Sequence variants of a minibinder against a bacterial OsmC-like protein

The target is a bacterial OsmC-like protein: MAKKTVVVESKLNDKFVIASDIRGHKVVIDQPANAAGTDTGPTPLELMFASLAGCIGTIGRIVAMQKRIALRGMDIKVEGDLDVDGLLGKPIDGRVGFEGITISIHVDADLTDEEKEAFIHEVDSRCPVSENLMNATPVSVKLA

The starting minibinder is: DSYVVLVIRPVDPAEAGRRLRRAGRVRGRVVHAVEQVIERVAADGRVRLVAVRTVAVTADDLRQ

In silico complex, binder last:
Amino acid sequence: MAKKTVVVESKLNDKFVIASDIRGHKVVIDQPANAAGTDTGPTPLELMFASLAGCIGTIGRIVAMQKRIALRGMDIKVEGDLDVDGLLGKPIDGRVGFEGITISIHVDADLTDEEKEAFIHEVDSRCPVSENLMNATPVSVKLA
Amino acid sequence: DSYVVLVIRPVDPAEAGRRLRRAGRVRGRVVHAVEQVIERVAADGRVRLVAVRTVAVTADDLRQ
């Protein structure tokens, strides 16, 4: 077993800015101005999607290196809809989270369409972020 | 150029349970299920189903 521990510590200011220093990389989460934010970074939902796209791209690079595929790049779009009334604490008919998430992937490589399908199938099967969306992960919440 | 599309969504546990039990992939009552659909979208917009993967949680899984 090759264990990897990932740690993120974040601080909320007096509004909606959430700042994290992750191994020296500064990440800022905010809300747009029309949602009472200061528009200094993406929303939490947008960053979740960026993380999913990033995982697909990272695993794509790893698979391509392992299989000696000349991968020039990937274009990745992630989209989904949710009823924001859930996060606002209002009654809703569905769930608080996304009703579904769609990932559209263009692979720039000298592969046939069938080979691109197999490539993406393997990439997705090895992506921890996609796997966490497919399978329930125990989450513990405690007051420190 | 064509695209590969992955759709991840929760699905009706009862319907997923019937399908999975019929296929011999689970035993018992499914209480939660997530489906991933892999599609190819051709340059002309035609969509072809490539694969479906379903992950289910059963009542027994929750007792562990």
């Amino acid at each position: 077993m090759a264990k990897k521990t990932v740690v993120v510590e974040s601080k909320l200011n007096d509004k909606f800015v959430i700042a994290s220093d992750i191994r020296g990389h500064k990440v800022v989460i905010d809300q747009p101005a029309n949602a009472a934010g200061t528009d200094t970074g993406p929303t939490p939902l947008e960053l979740m999607f960026a993380s999913l796209a990033g995982c697909i791209g990272t695993i794509g690079r790893i698979v391509a290196m392992q299989k000696r595929i000349a991968l020039r790049g990937m274009d990745i779009k992630v989209e989904g809809d949710l009823d924001v009334d859930g996060l606002l604490g209002k009654p809703i008919d569905g769930r608080v989270g996304f009703e579904g998430i769609t990932i559209s992937i263009h692979v720039d490589a000298d592969l046939t369409d069938e080979e691109k399908e197999a490539f993406i199938h393997e990439v997705d099967s090895r992506c921890p972020v996609s796997e966490n969306l497919m399978n329930a992960t125990p989450v513990s919440v405690k007051l420190a | 150029d064509s695209y590969v599309v992955l759709v991840i969504r929760p699905v009706d546990p009862a319907e997923a349970g019937r399908r999975l039990r019929r296929a011999g992939r689970v035993r018992g009552r499914v209480v939660h299920a997530v489906e991933q659909v892999i599609e190819r979208v051709a340059a002309d917009g035609r969509v072809r189903l490539v694969a479906v993967r379903t992950v289910a949680v059963t009542a027994d899984d929750l007792r562990q």

Every structure and binding outcome here comes from prediction, and none from measurement.

1. We begin with V50->W in the binder's third strand, which ranks worse than the starting design, our first reference. The valine rests against E117 on a target helix. With tryptophan the binder cannot be placed reliably, so there are no new contacts to inspect. A plausible reading is that the indole ring is too bulky for the space beside this helix, and V50 stays.

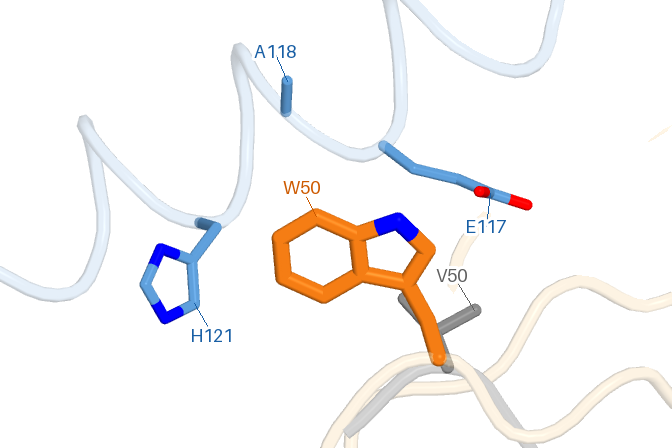
The binder mutation V50->W, with the old side chain in gray, the new one in orange, and target residues E117, A118 and H121 in blue. Each close-up shows one of several predicted models, with close polar atoms joined by dashes; the text follows the consensus of the predictions, so the two can differ.

2. L6->Q, in the binder's first strand, is predicted to bind far worse. L6 makes a backbone hydrogen bond with target I103, and its side chain lies among target I103, I105, I120 and D124, where a strand meets a helix. The glutamine design gives no trustworthy model of the complex. Burying an amide in such a largely hydrophobic groove probably strips it of water without offering enough hydrogen bonds in return. The reference keeps its leucine.

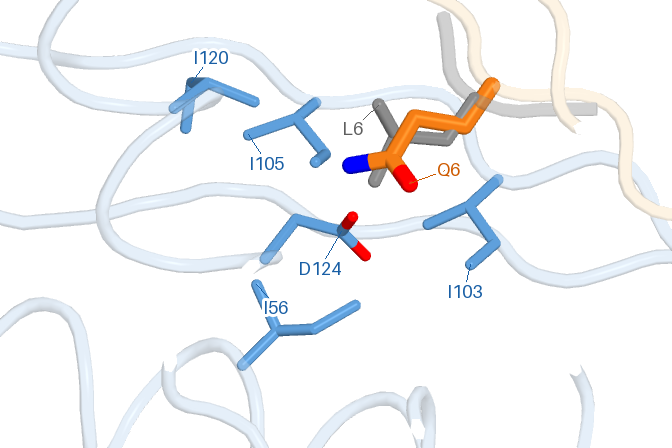
The binder mutation L6->Q, with target residues I56, I103, I105, I120 and D124.

3. Y3->I, also in the binder's first strand, ranks better. The tyrosine leans on target H106, whereas isoleucine touches both H106 and its neighbor I105. Side chains that branch at the beta carbon favor an extended backbone, so isoleucine may steady the strand as well as add nonpolar contact. Binder D1 now sits near the like charge of target D113, evidently a tolerable cost. This design becomes the reference.

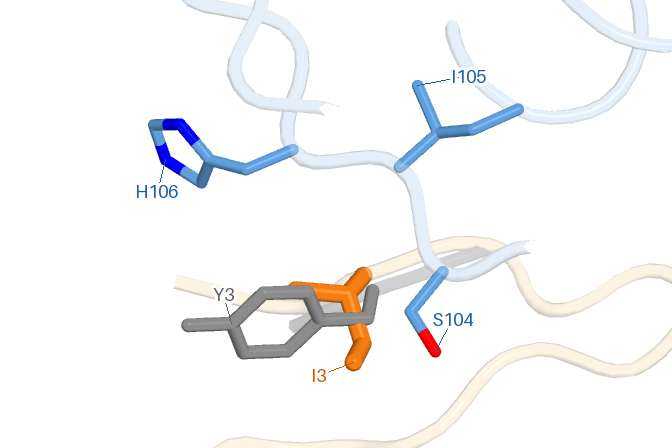
The binder mutation Y3->I beside target residues S104, I105 and H106.

4. For D1->I, in the loop at the binder's amino terminus, the predicted effect is negative. The aspartate touches and hydrogen-bonds to target H106 and forms a salt bridge with target K116. Isoleucine still touches the histidine but loses both polar interactions. That loss seems to outweigh relief from the repulsion near target D113, along with the contacts that binder L6 regains with target I105 and I120. We keep D1.

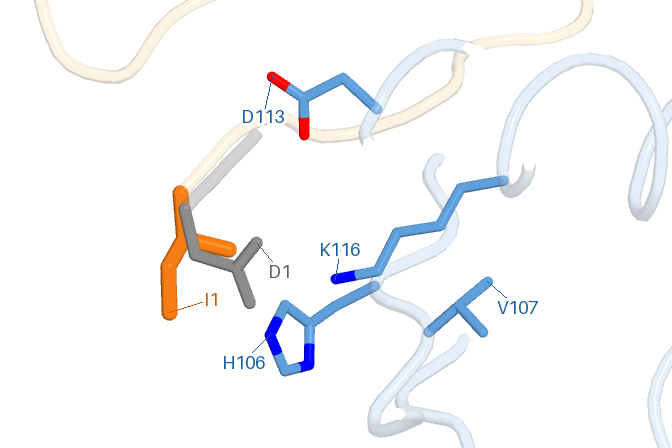
The binder mutation D1->I, with target residues H106, V107, D113 and K116.

5. With Q36->I, in the binder's second strand, predicted binding is sharply reduced. The glutamine hydrogen-bonds to target D124 while lying against target M134. Once it is replaced, the binder's position becomes uncertain. Isoleucine could suit the methionine, but it has nothing to offer a carboxylate, which suggests that this spot needs the reach and polar tip of glutamine. The mutation is dropped.

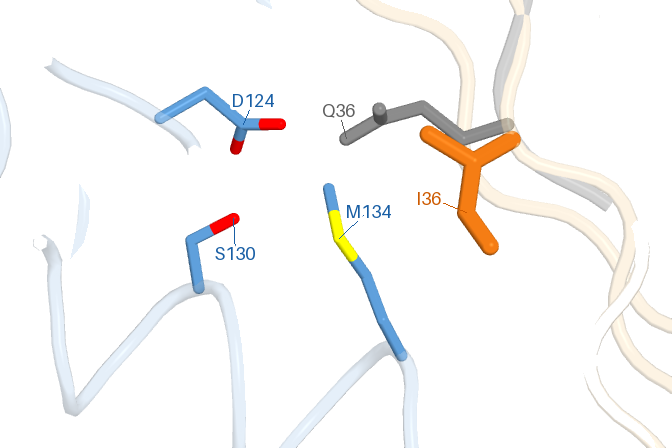
The binder mutation Q36->I near target residues D124, S130 and M134.

6. Next door in the binder, E35->D ranks worse. The glutamate only grazes target M134, and the shorter aspartate makes no lasting contact with the target. Elsewhere, binder I3 trades target H106 for S104, and binder L6 picks up target I105 and I120. These shifts do not readily explain the result. Aspartate is generally a poorer strand former than glutamate, so the cost may lie within the binder's own sheet. E35 is retained.

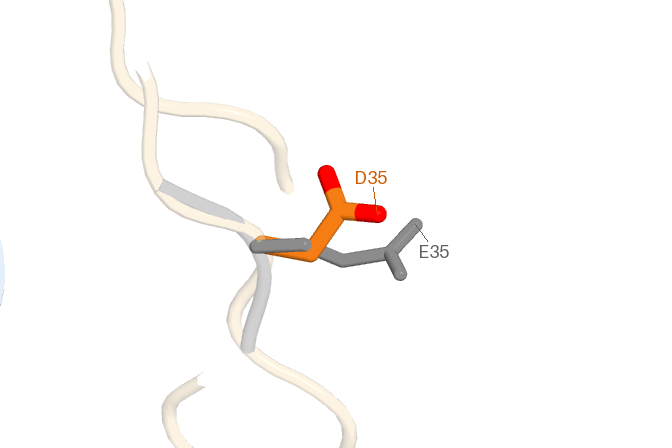
The binder mutation E35->D, with no target residue near enough to be drawn.

7. V4->I, back in the binder's first strand, is predicted to bind better. Both residues make the backbone hydrogen bond with target I105. In the reference the valine side chain meets target I120, and isoleucine, larger by one carbon, reaches target E117 as well. It probably fills the space against the helix more fully while keeping the branching that suits a strand. The reference now carries Y3->I + V4->I.

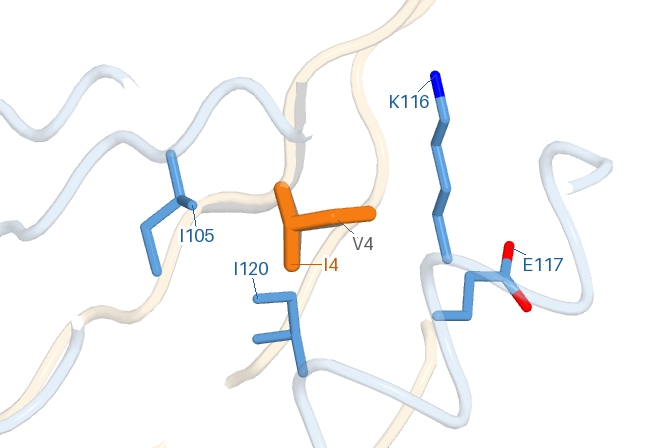
The binder mutation V4->I among target residues I105, K116, E117 and I120.

8. R53->V, in the binder's third strand, has a strongly negative predicted effect. In the reference the arginine lies against target M134, and in the starting design it also forms a salt bridge with target D124. The valine design yields no dependable arrangement of the two chains. A short, neutral side chain may lack the reach or the charge that this position needs, though the mutation cannot separate the two. R53 stays.

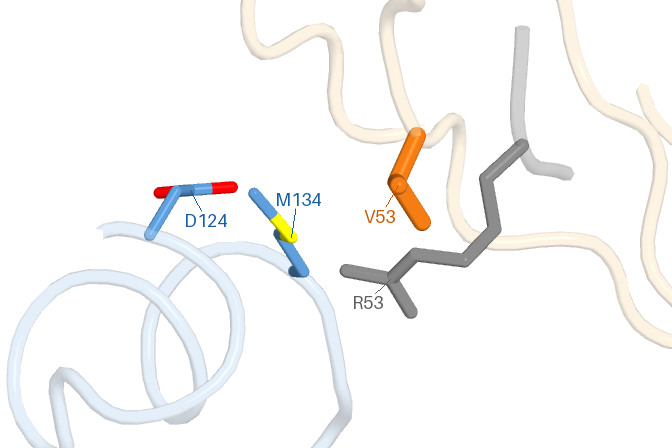
The binder mutation R53->V, with target residues D124 and M134.

9. L6->I, in the binder's first strand, improves predicted binding. In the reference the leucine has its backbone hydrogen bond to target I103 and side-chain contacts with target I103 and D124. Isoleucine preserves these and adds target I120. The two residues are isomers, so the gain probably comes from shape: a closer fit to the groove, a stronger preference for a strand, or both. We carry this mutation forward, making the reference Y3->I + V4->I + L6->I.

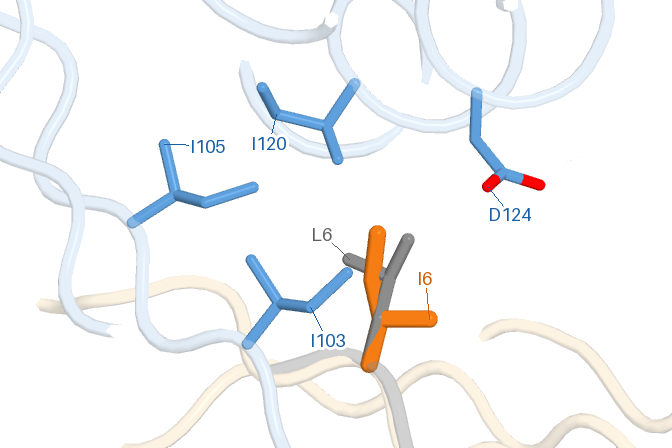
The binder mutation L6->I among target residues I103, I105, I120 and D124.

10. I4->F in the binder ranks about level with the reference. Phenylalanine keeps the backbone hydrogen bond to target I105 and the contacts with target E117 and I120, and it extends to target K116. Meanwhile binder I3 loses touch with target H106, and binder I6 with target I120 and D124. What the ring gains locally may be offset along the rest of the strand. The reference keeps I4.

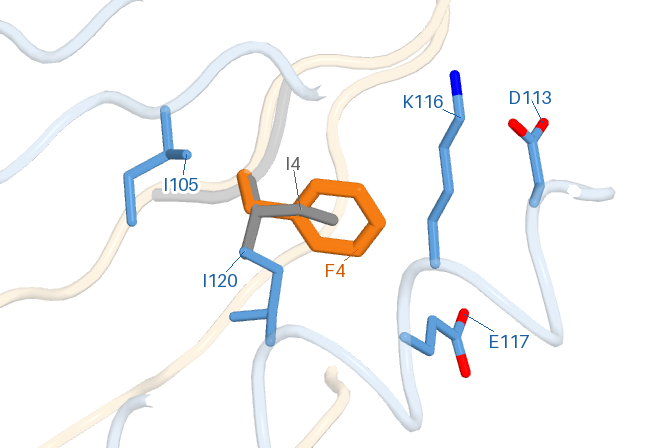
The binder mutation I4->F, with target residues I105, D113, K116, E117 and I120.

11. R48->Y, in the binder's third strand, leaves predicted binding essentially unchanged. The arginine lies along target E117 and forms a salt bridge with it, while tyrosine merely brushes that residue. This ion pair appears dispensable, perhaps because water competes well for surface charges, or because binder R40 also pairs with the same glutamate. With no advantage to the change, R48 remains.

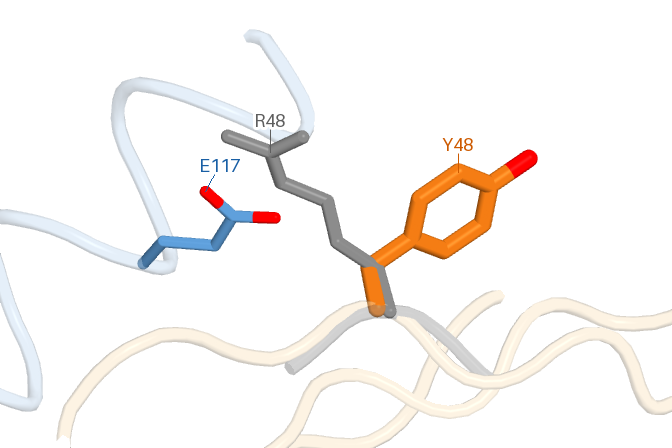
The binder mutation R48->Y next to target residue E117.

12. Further along that binder strand, V55->A is predicted to bind about as well as the reference. Valine contacts target M134 and N135, and alanine retains only the methionine. The contact with the asparagine therefore seems to contribute little, and a small side chain appears sufficient here. The mutation is not carried forward.

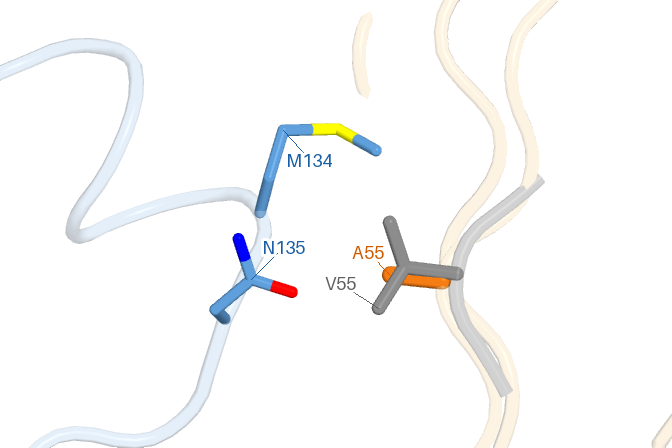
The binder mutation V55->A beside target residues M134 and N135.

13. The predicted effect of I4->L in the binder is neutral. Leucine maintains the backbone hydrogen bond to target I105, still meets target E117 and I120, and adds target K116. Isoleucine, phenylalanine and leucine thus rank alike, with valine below isoleucine. The position seems to reward a hydrophobic side chain larger than valine, with little preference for its shape. I4 stays in the reference.

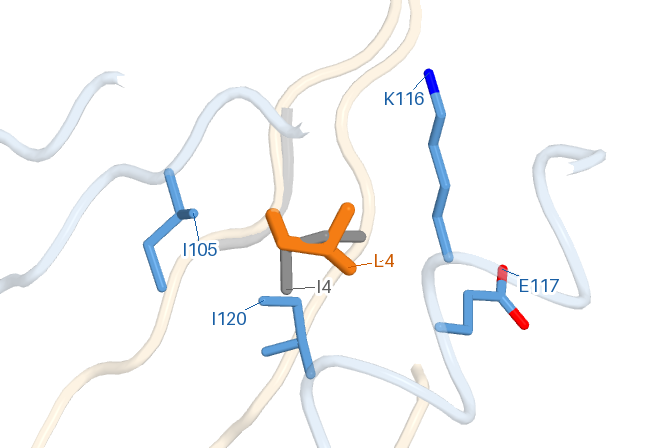
The binder mutation I4->L among target residues I105, K116, E117 and I120.

14. At the binder's amino terminus, D1->T makes no appreciable difference to the ranking. Threonine keeps the hydrogen bond to target H106 but gives up the close packing against it, the salt bridge with target K116 and the repulsion near target D113. Recall that isoleucine, which loses the hydrogen bond too, ranks worse against an earlier reference. Together these designs suggest that the hydrogen bond matters more than the negative charge. We continue with D1.

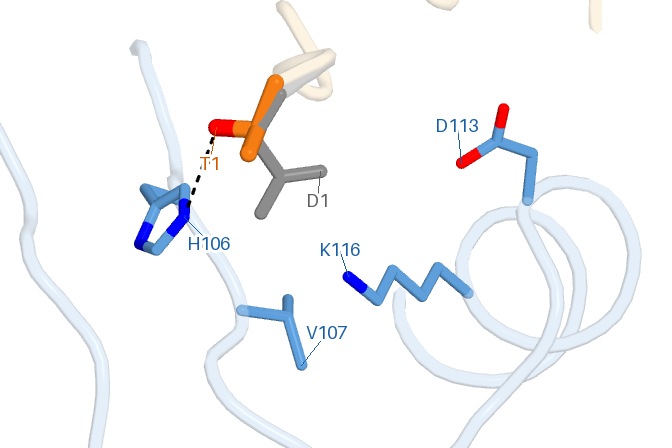
The binder mutation D1->T, with target residues H106, V107, D113 and K116.

15. V55->Y, in the binder's third strand, is predicted to bind worse. Tyrosine touches target M134 and N135 just as valine does, but binder I6 loses its contact with target I120. Since alanine is tolerated here, the likely problem is bulk: the ring gains no new partner and may nudge the binder's sheet out of its fit in the groove. V55 is kept.

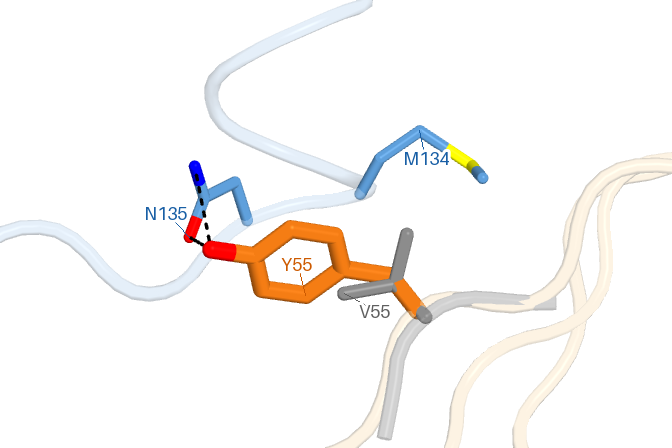
The binder mutation V55->Y beside target residues M134 and N135.

16. With R53->K in the binder, predicted binding is about the same. In the current reference the arginine only skims target M134 and N135, and lysine settles against the methionine. Set beside the large drop with valine, this suggests that a long, positively charged side chain is what counts, perhaps because the acidic target D124 is nearby. The sparse direct contacts do not by themselves account for that sensitivity. The reference retains R53.

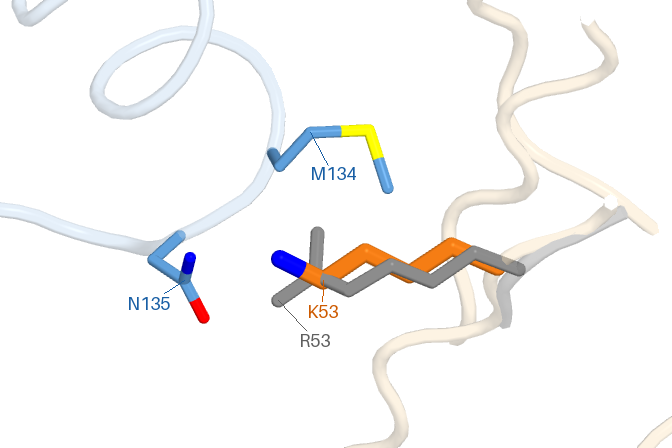
The binder mutation R53->K near target residues M134 and N135.

17. I8->W, in the binder's first strand, ranks far worse. Isoleucine makes a backbone hydrogen bond with target I101 and nestles against target L133 and M134. Tryptophan keeps all of this and also reaches target I103 and S130, so lost contacts cannot explain the drop. The ring may be crowding a pocket better suited to an aliphatic side chain, since touching more residues need not mean fitting better. I8 stays.

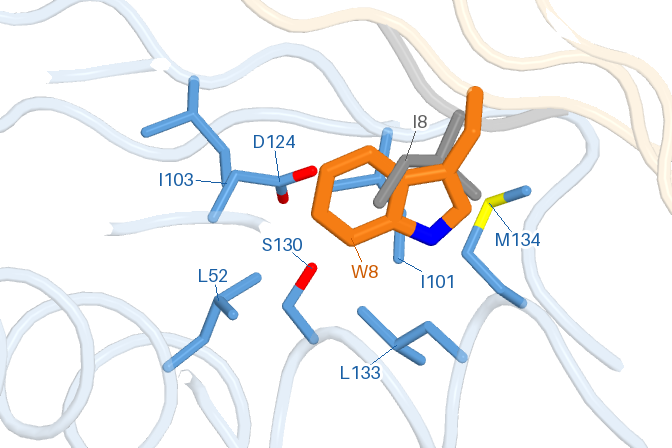
The binder mutation I8->W, with target residues including I101, I103, S130, L133 and M134.

The best design overall is Y3->I + V4->I + L6->I, which ranks far better than the start and has a confidently predicted interface: DSIIVIVIRPVDPAEAGRRLRRAGRVRGRVVHAVEQVIERVAADGRVRLVAVRTVAVTADDLRQ

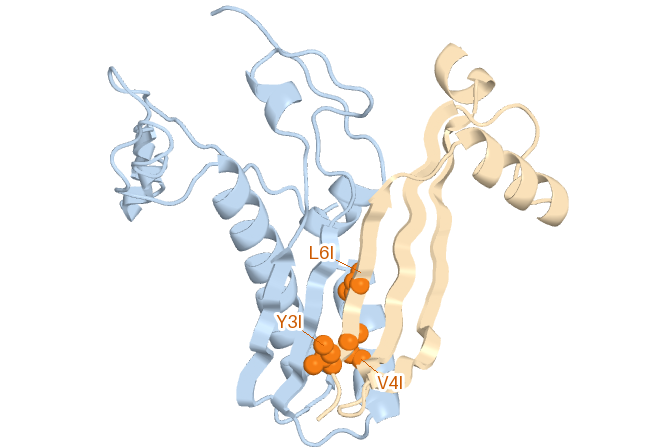
The whole final complex, with the target in pale blue, the binder in pale orange, and the side chains that differ from the start as orange spheres.

So what does this target want from a binder? The predictions favor a strand that pairs with the target's own, with binder positions 4, 6 and 8 making backbone hydrogen bonds to target I105, I103 and I101. Their side chains should be hydrophobic and sized to the space beside the target's helices. Isoleucine ranks best of the residues tried at binder positions 6 and 8, and also at position 3, while position 4 accepts isoleucine, leucine or phenylalanine.

Around that core, the predictions favor selected polar residues in the binder: a hydrogen-bonding side chain at position 1 for target H106, glutamine at 36 for target D124, and arginine or lysine at 53 near target M134. Small side chains suit binder positions 50 and 55, and the salt bridge from position 48 appears optional. The changes most damaging to predicted binding are glutamine at binder position 6, tryptophan at 8, and a branched hydrophobic residue at 36 or 53. Large aromatic rings at 50 or 55, isoleucine at 1 and aspartate at 35 carry smaller predicted penalties, and are also best avoided.